# Nanobody design against a Verrucomicrobiota GIY-YIG domain-containing protein

The target, a GIY-YIG domain-containing protein from Verrucomicrobiota (possibly one domain of it): MASVYILQGTTGRYYIGCTEDIEKRVTRHNSGMVHSTKRIGLPVSLIAYCNVEDMAKARTLEAKLKSWKNSKKALQCIRSFNP

The starting nanobody, numbered sequentially along the chain: QVQLQESGGGLVQPGGSLRLSCAASGSSFRILTNGWYRQAPGKQRELVAAIFSDGFTLYADSVKGRFTISRDNAKNTVYLQMNSLKPEDTAVYYCTALLEDSGRRYWGQGTQVTVSS

None of these binders has been made or assayed, and all structures and binding effects are predictions.

## Round 1: L58->M and R105->N

In the binder's CDR2, L58 packs against target V52 and F81. In CDR3, R105 lies against target S80 and hydrogen-bonds to its backbone. Introducing L58->M and R105->N increases the predicted affinity, and this variant becomes the parent sequence.

M58 keeps the leucine's partners, while N105 only grazes S80. Binder L98 gains target C77, and binder Y37 loses its packing on F81. Flexible methionine may fit the hydrophobic patch better, but the contacts offer no clear explanation, and neither substitution can be credited alone.

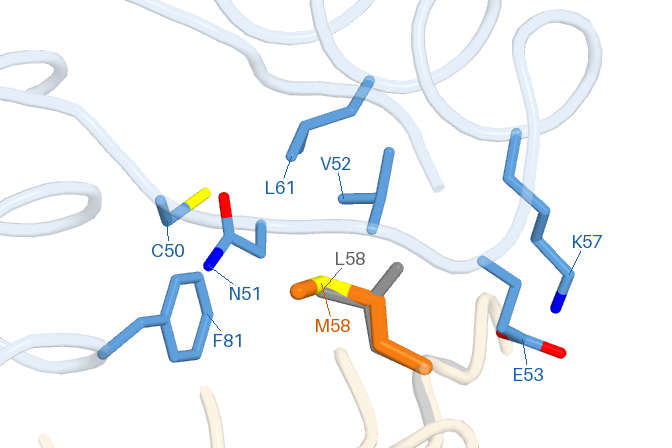
L58->M near target V52, L61 and F81, with the old side chain in gray, the new one in orange and target residues in blue. Each close-up shows one of several predicted models, with close polar atoms joined by dashes; the description keeps to bonds found in a majority of the models.

## Round 2: F56->L

Binder F56, in CDR2, rests on a target helix at K57, T60, L61 and K64. After F56->L, the predicted affinity is much lower, and the parent sequence stays.

The variant has no reliable docked position. Leucine is also hydrophobic, so that property alone seems insufficient. The broad, flat ring probably covers L61 and the aliphatic stems of the lysines in a way that a smaller, branched side chain cannot.

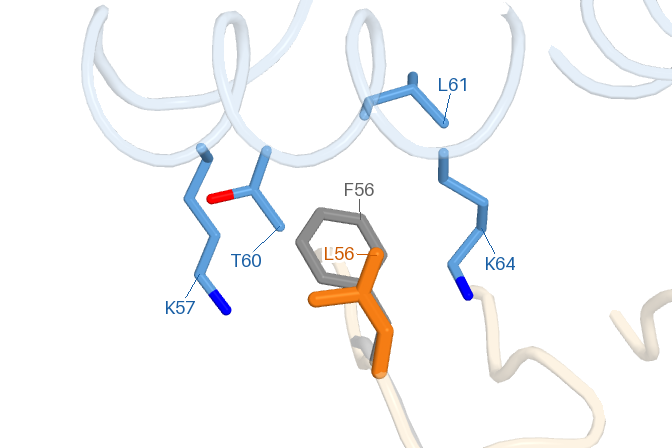
F56->L beside target K57, T60, L61 and K64.

## Round 3: T57->V, Y59->V and G103->N

In CDR2, binder T57 hydrogen-bonds to target K57 through both backbone and side chain, and Y59 packs on target E53 with a backbone hydrogen bond. G103, in CDR3, just brushes target Q76. With T57->V, Y59->V and G103->N, the binder is predicted to hold the target less firmly, so none is kept.

V57 retains only the backbone bond, V59 has no stable partner, and N103 makes a backbone hydrogen bond with Q76. Binder M58 leaves target V52, and binder E100 loses its salt bridge and packing with target K73. These losses plausibly outweigh new packing by binder T33 on W68 and L98 on W68 and K73.

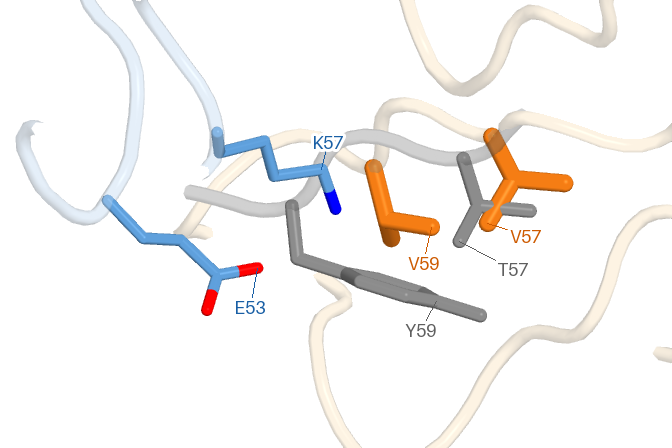
T57->V and Y59->V with target E53 and K57.

## Round 4: F52->L, D54->T and F56->Y

Binder F52, also in CDR2, sits among target L61, K64, W68, C77 and F81. Nearby, binder D54 forms a salt bridge with target K64, and F56 covers the helix from K57 to K64. Introducing F52->L, D54->T and F56->Y sharply decreases the predicted affinity, and the parent sequence is retained.

No binding mode is modelled with confidence. The substitutions shrink a central hydrophobic residue, remove a charge and add a hydroxyl to a packed ring. Any of these could be responsible.

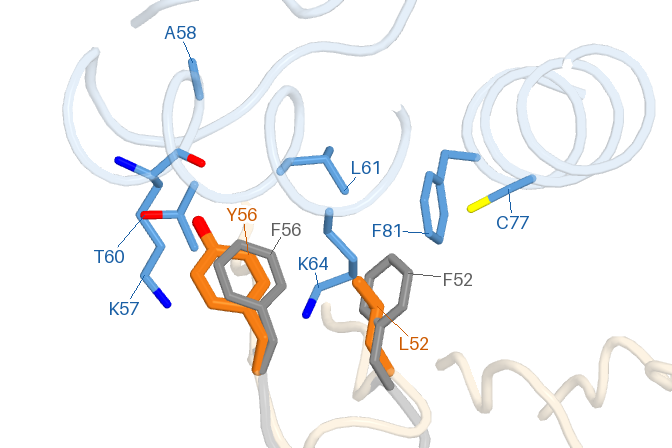
F52->L and F56->Y, overlaid on the parent sequence's pose, with target K57, L61, K64, C77 and F81.

## Round 5: F52->Y and E100->F

Binder F52 occupies the largely hydrophobic patch around target L61, W68 and F81, while E100, in CDR3, packs on target K73 and pairs with its charge. After F52->Y and E100->F, the computed affinity is far lower, and both are discarded.

The placement of the binder becomes uncertain. A tyrosine hydroxyl may be poorly accommodated in that patch, and phenylalanine cannot replace a salt bridge, but the two effects are not separated.

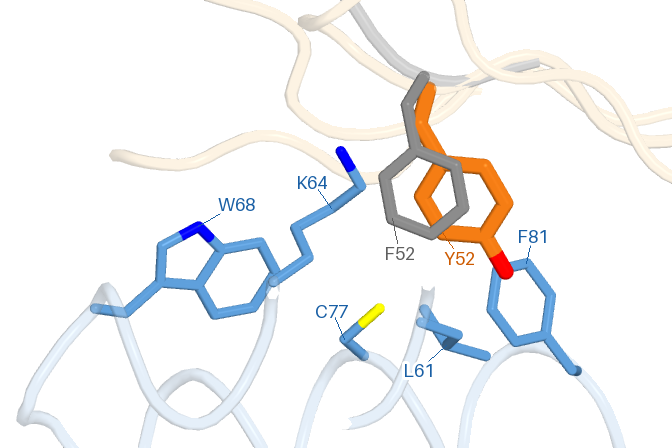
F52->Y, superimposed on the parent sequence's pose, among target L61, K64, W68, C77 and F81.

## Round 6: T57->V and L98->N

Binder T57 makes its backbone and side-chain hydrogen bonds to target K57, and L98, in CDR3, packs on target C77 and S80. With T57->V and L98->N, the binder is expected to hold the target about as firmly, and the parent sequence stands.

V57 again keeps the backbone bond. N98 touches S80 but not C77, which binder L32 now reaches. Unless the substitutions offset each other, the threonine hydroxyl is dispensable, suggesting that the loss in round 3 owes more to binder position 59 or 103.

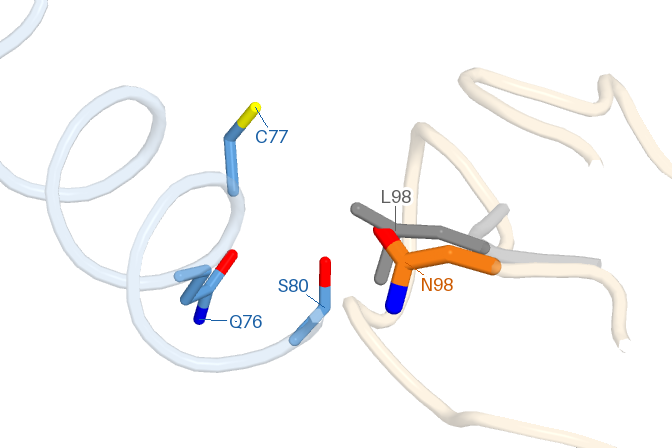
L98->N next to target Q76, C77 and S80.

## Round 7: G103->L

Binder G103 has no side chain and makes only glancing contact with target Q76. Introducing G103->L increases the predicted affinity, and the variant takes over as the parent sequence.

L103 packs on target K72, K73 and Q76. These residues have polar tips but long carbon stems, and leucine probably helps by covering that previously unused surface. As the only substitution here, it accounts for the gain.

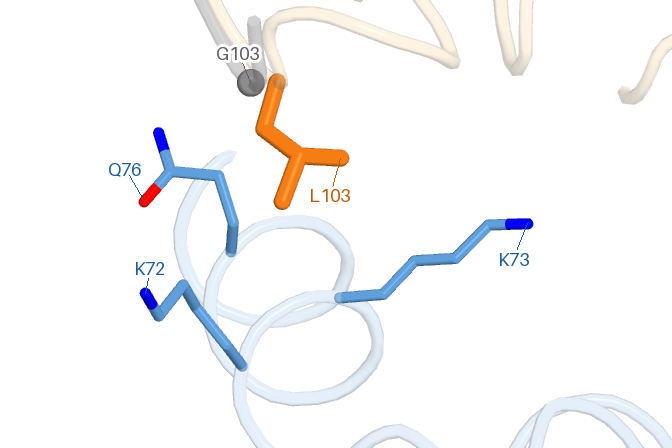
G103->L beside target K72, K73 and Q76.

## Round 8: D54->S

The carboxylate of binder D54 pairs with target K64. After D54->S, the predicted affinity is much lower, so aspartate stays.

The variant finds no dependable pose. Serine is small and polar but uncharged, so the salt bridge is the likely missing element. It may also position K64 for packing by binder F52 and F56. Loss of this charge could by itself explain round 4.

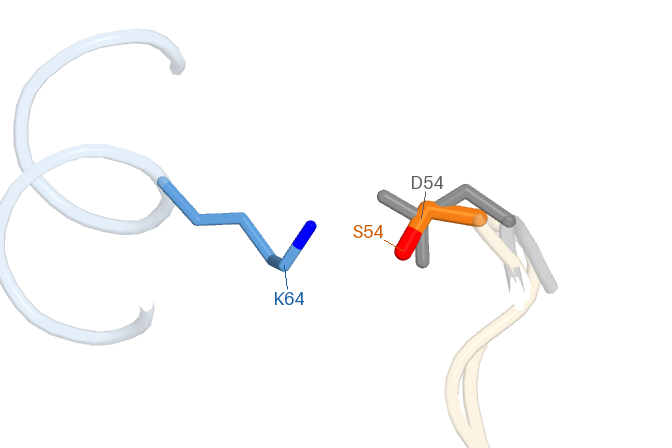
D54->S, overlaid on the parent sequence's pose, with target K64.

## Round 9: F56->T and L103->H

Binder F56 lies across target K57, T60, L61 and K64, and L103 covers K72, K73 and Q76. With F56->T and L103->H, the modelled binder holds the target far less firmly, and neither is carried forward.

There is no convincing complex to inspect. Threonine offers even less surface than the leucine of round 2, so losing the ring is probably enough. Little can be concluded about H103.

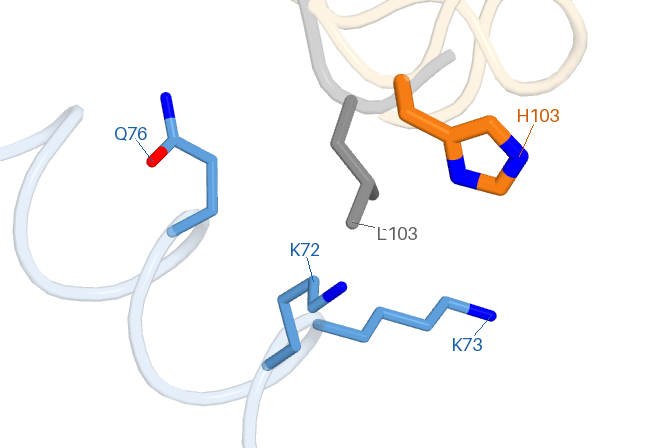
L103->H, laid onto the parent sequence's pose, near target K72, K73 and Q76.

## Round 10: L32->R and F56->Y

Binder L32, in CDR1, packs on target W68 and K73, while F56 rests against the helix around L61. Introducing L32->R and F56->Y greatly decreases the expected affinity, leaving the parent sequence in place.

The docking is unresolved. Arginine would bring positive charge close to K73, and the tyrosine hydroxyl may crowd the helix. Both variants with Y56 so far carry other suspect substitutions, so its own cost is unknown.

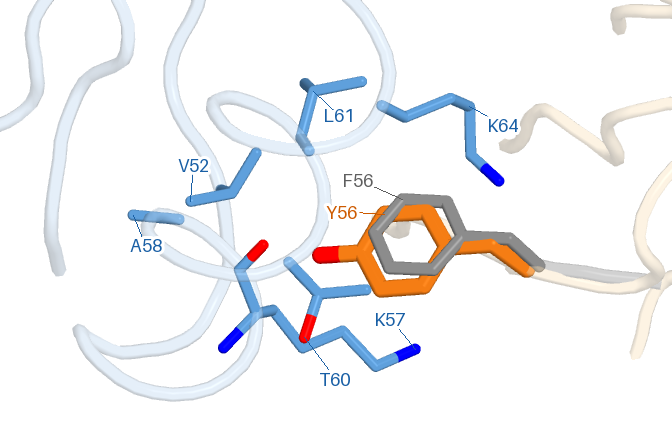
F56->Y, superimposed on the parent sequence's pose, with target K57, A58, T60, L61 and K64.

## Round 11: L32->Q, F56->D and L103->Y

Binder L32 contacts target W68 and K73, F56 spans K57 to K64, and L103 lies on K72, K73 and Q76. After L32->Q, F56->D and L103->Y, the predicted affinity is far lower, and the variant is dropped.

Again no pose is trustworthy. Although lysines flank the site, aspartate probably cannot make up for the ring's packing on L61. The other substitutions cannot be judged separately.

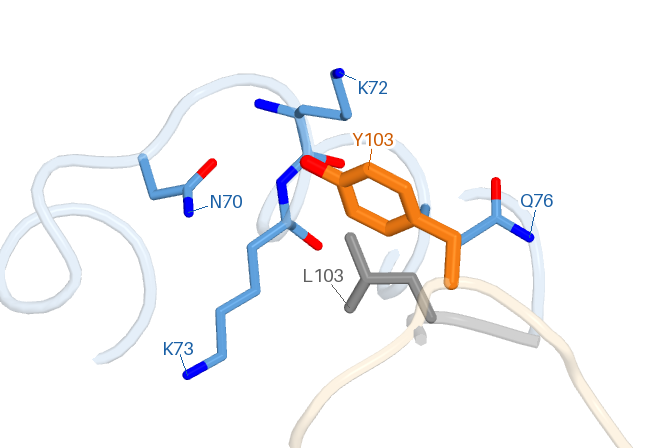
L103->Y, overlaid on the parent sequence's pose, beside target N70, K72, K73 and Q76.

## Round 12: L32->G, F56->L and Y59->F

Binder L32 packs on target W68 and K73, F56 on the helix around L61, and Y59 on the loop residue E53. With L32->G, F56->L and Y59->F, the binder is predicted to hold the target much less firmly, and the parent sequence is unchanged.

The model gives no settled arrangement. F56->L has the same effect alone in round 2, so this says little about removing the L32 side chain or the Y59 hydroxyl.

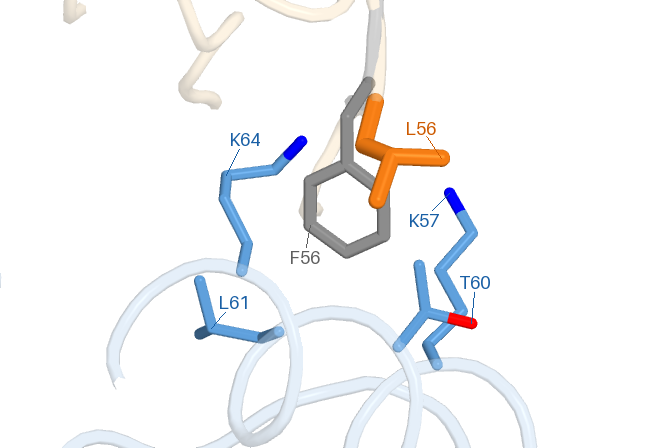
F56->L, laid onto the parent sequence's pose, against target K57, T60, L61 and K64.

## Round 13: F52->Y, D54->P and Y59->F

Binder F52 touches target L61, K64, W68, C77 and F81, D54 pairs with target K64, and Y59 engages E53. Introducing F52->Y, D54->P and Y59->F steeply decreases the computed affinity, and none is adopted.

The binder shifts. Y52 retains only W68 and F81, and neither P54 nor F59 holds a lasting contact. Binder F56 loses target K64, binder T57 loses its side-chain bond to K57, and binder Y37 loses its bond to the S80 backbone. The missing salt bridge could suffice, as round 8 suggests, and proline may also distort CDR2.

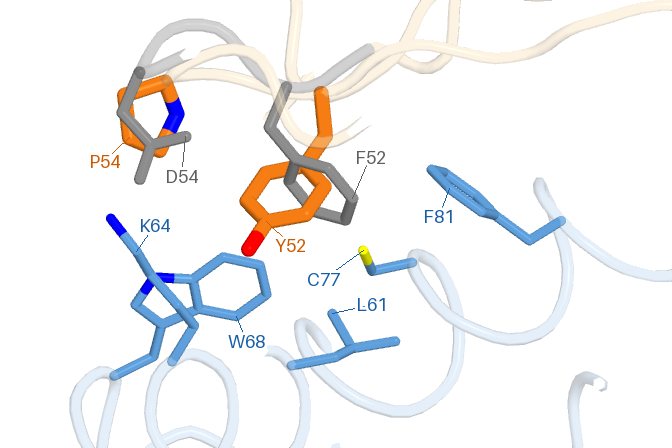
F52->Y and D54->P with target L61, K64, W68, C77 and F81.

## Round 14: M58->E and N105->H

In the current parent sequence, binder M58 packs on target V52, L61 and F81, while N105 scarcely reaches S80. After M58->E and N105->H, the predicted affinity is much lower, and both are set aside.

The binder adopts a different pose, with E58 against target Q76. H105 hydrogen-bonds to the backbone and side chain of S80 and packs on S80 and F81, but these contacts accompany a weaker predicted complex. The likeliest cause, though not isolated, is that a carboxylate does not suit methionine's hydrophobic site.

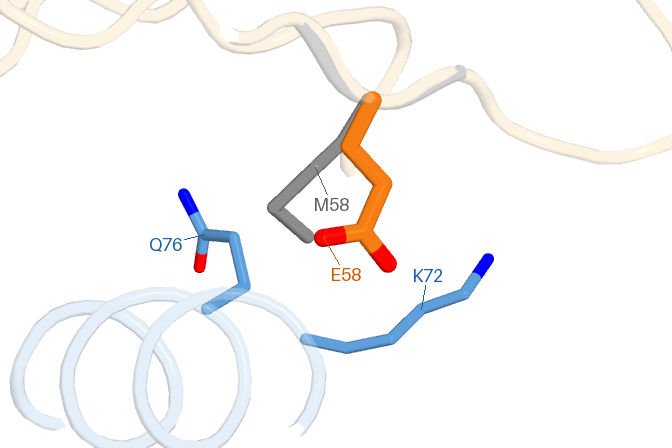
M58->E with target K72 and Q76, the parent sequence laid onto the variant's pose.

## Round 15: L32->V, L98->F and N105->K

Binder L32 packs on target W68 and K73, L98 now touches only C77, and N105 grazes S80. With L32->V, L98->F and N105->K, the binder is predicted to hold the target more firmly, and this becomes the parent sequence.

V32 keeps the same partners, and F98 spreads over Q76, C77 and S80. K105 packs on S80 and hydrogen-bonds to the backbone of S80 and N82. In the binder's framework, Y37 gains a bond to the F81 backbone and R45 packs on P83, while in CDR2 M58 lets go of L61. A fuller grip on the target's C-terminal end probably explains the gain, though no single substitution can claim it.

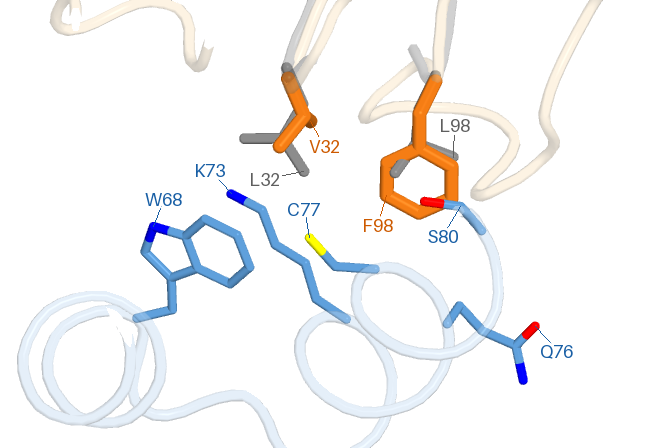
L98->F and L32->V near target W68, K73, Q76, C77 and S80.

## Round 16: T33->D, F52->I and D54->G

Binder T33, in CDR1, packs on target F81, F52 fills the adjoining hydrophobic patch, and D54 pairs with target K64. Introducing T33->D, F52->I and D54->G strongly decreases the predicted affinity, so the parent sequence remains.

The variant cannot be confidently placed. It puts a charge beside F81, removes the central ring and breaks the salt bridge, any of which could be costly.

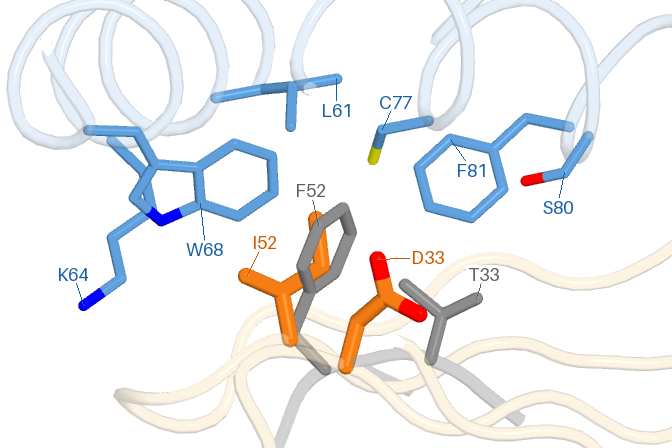
F52->I and T33->D, overlaid on the parent sequence's pose, with target L61, W68, C77 and F81.

## The resulting design and what the target favors

The best design comes from round 15 and differs from the start by L32->V, L58->M, L98->F, G103->L and R105->K. Its interface is modelled with confidence, and its predicted binding is far better than that of the starting nanobody.

Its sequence: QVQLQESGGGLVQPGGSLRLSCAASGSSFRIVTNGWYRQAPGKQRELVAAIFSDGFTMYADSVKGRFTISRDNAKNTVYLQMNSLKPEDTAVYYCTAFLEDSLRKYWGQGTQVTVSS

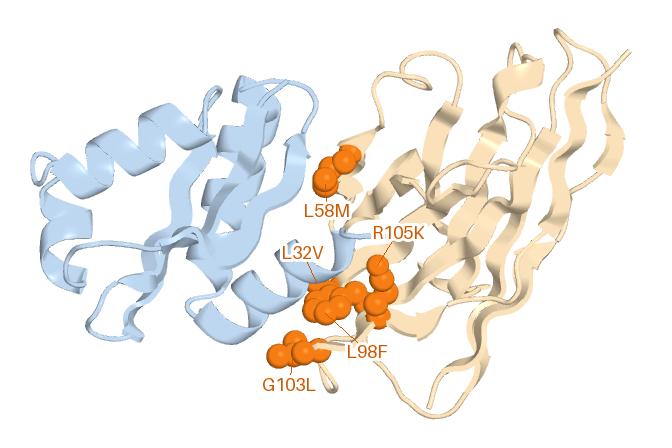
The final complex, with the target in pale blue, the binder in pale orange and side chains that differ from the start as orange spheres.

The predictions favor a binder whose CDR2 covers the hydrophobic surface around target L61, W68 and F81 while pairing with target K64. The firmest evidence is for phenylalanine at binder position 56 and aspartate at 54, where single substitutions each cause a large predicted loss. F52 also looks central, though it is only ever replaced alongside other residues. Position 58 appears to suit a hydrophobic side chain such as methionine, and binder T33, Y37, L47 and A50 complete the enclosure of F81.

Along the target's C-terminal helix, the predictions favor leucine at binder position 103, against K73 and Q76. Phenylalanine at 98, lysine at 105 and valine at 32 are supported as a set. Binder Y59 on E53 and E100 on K73 seem worth keeping, while the T57 hydroxyl appears optional.

The predictions argue against shrinking F56 or removing the charge of D54. With less certainty, they also disfavor replacing F52, adding a hydroxyl to either ring, or placing charged residues at binder positions 32, 33 and 58.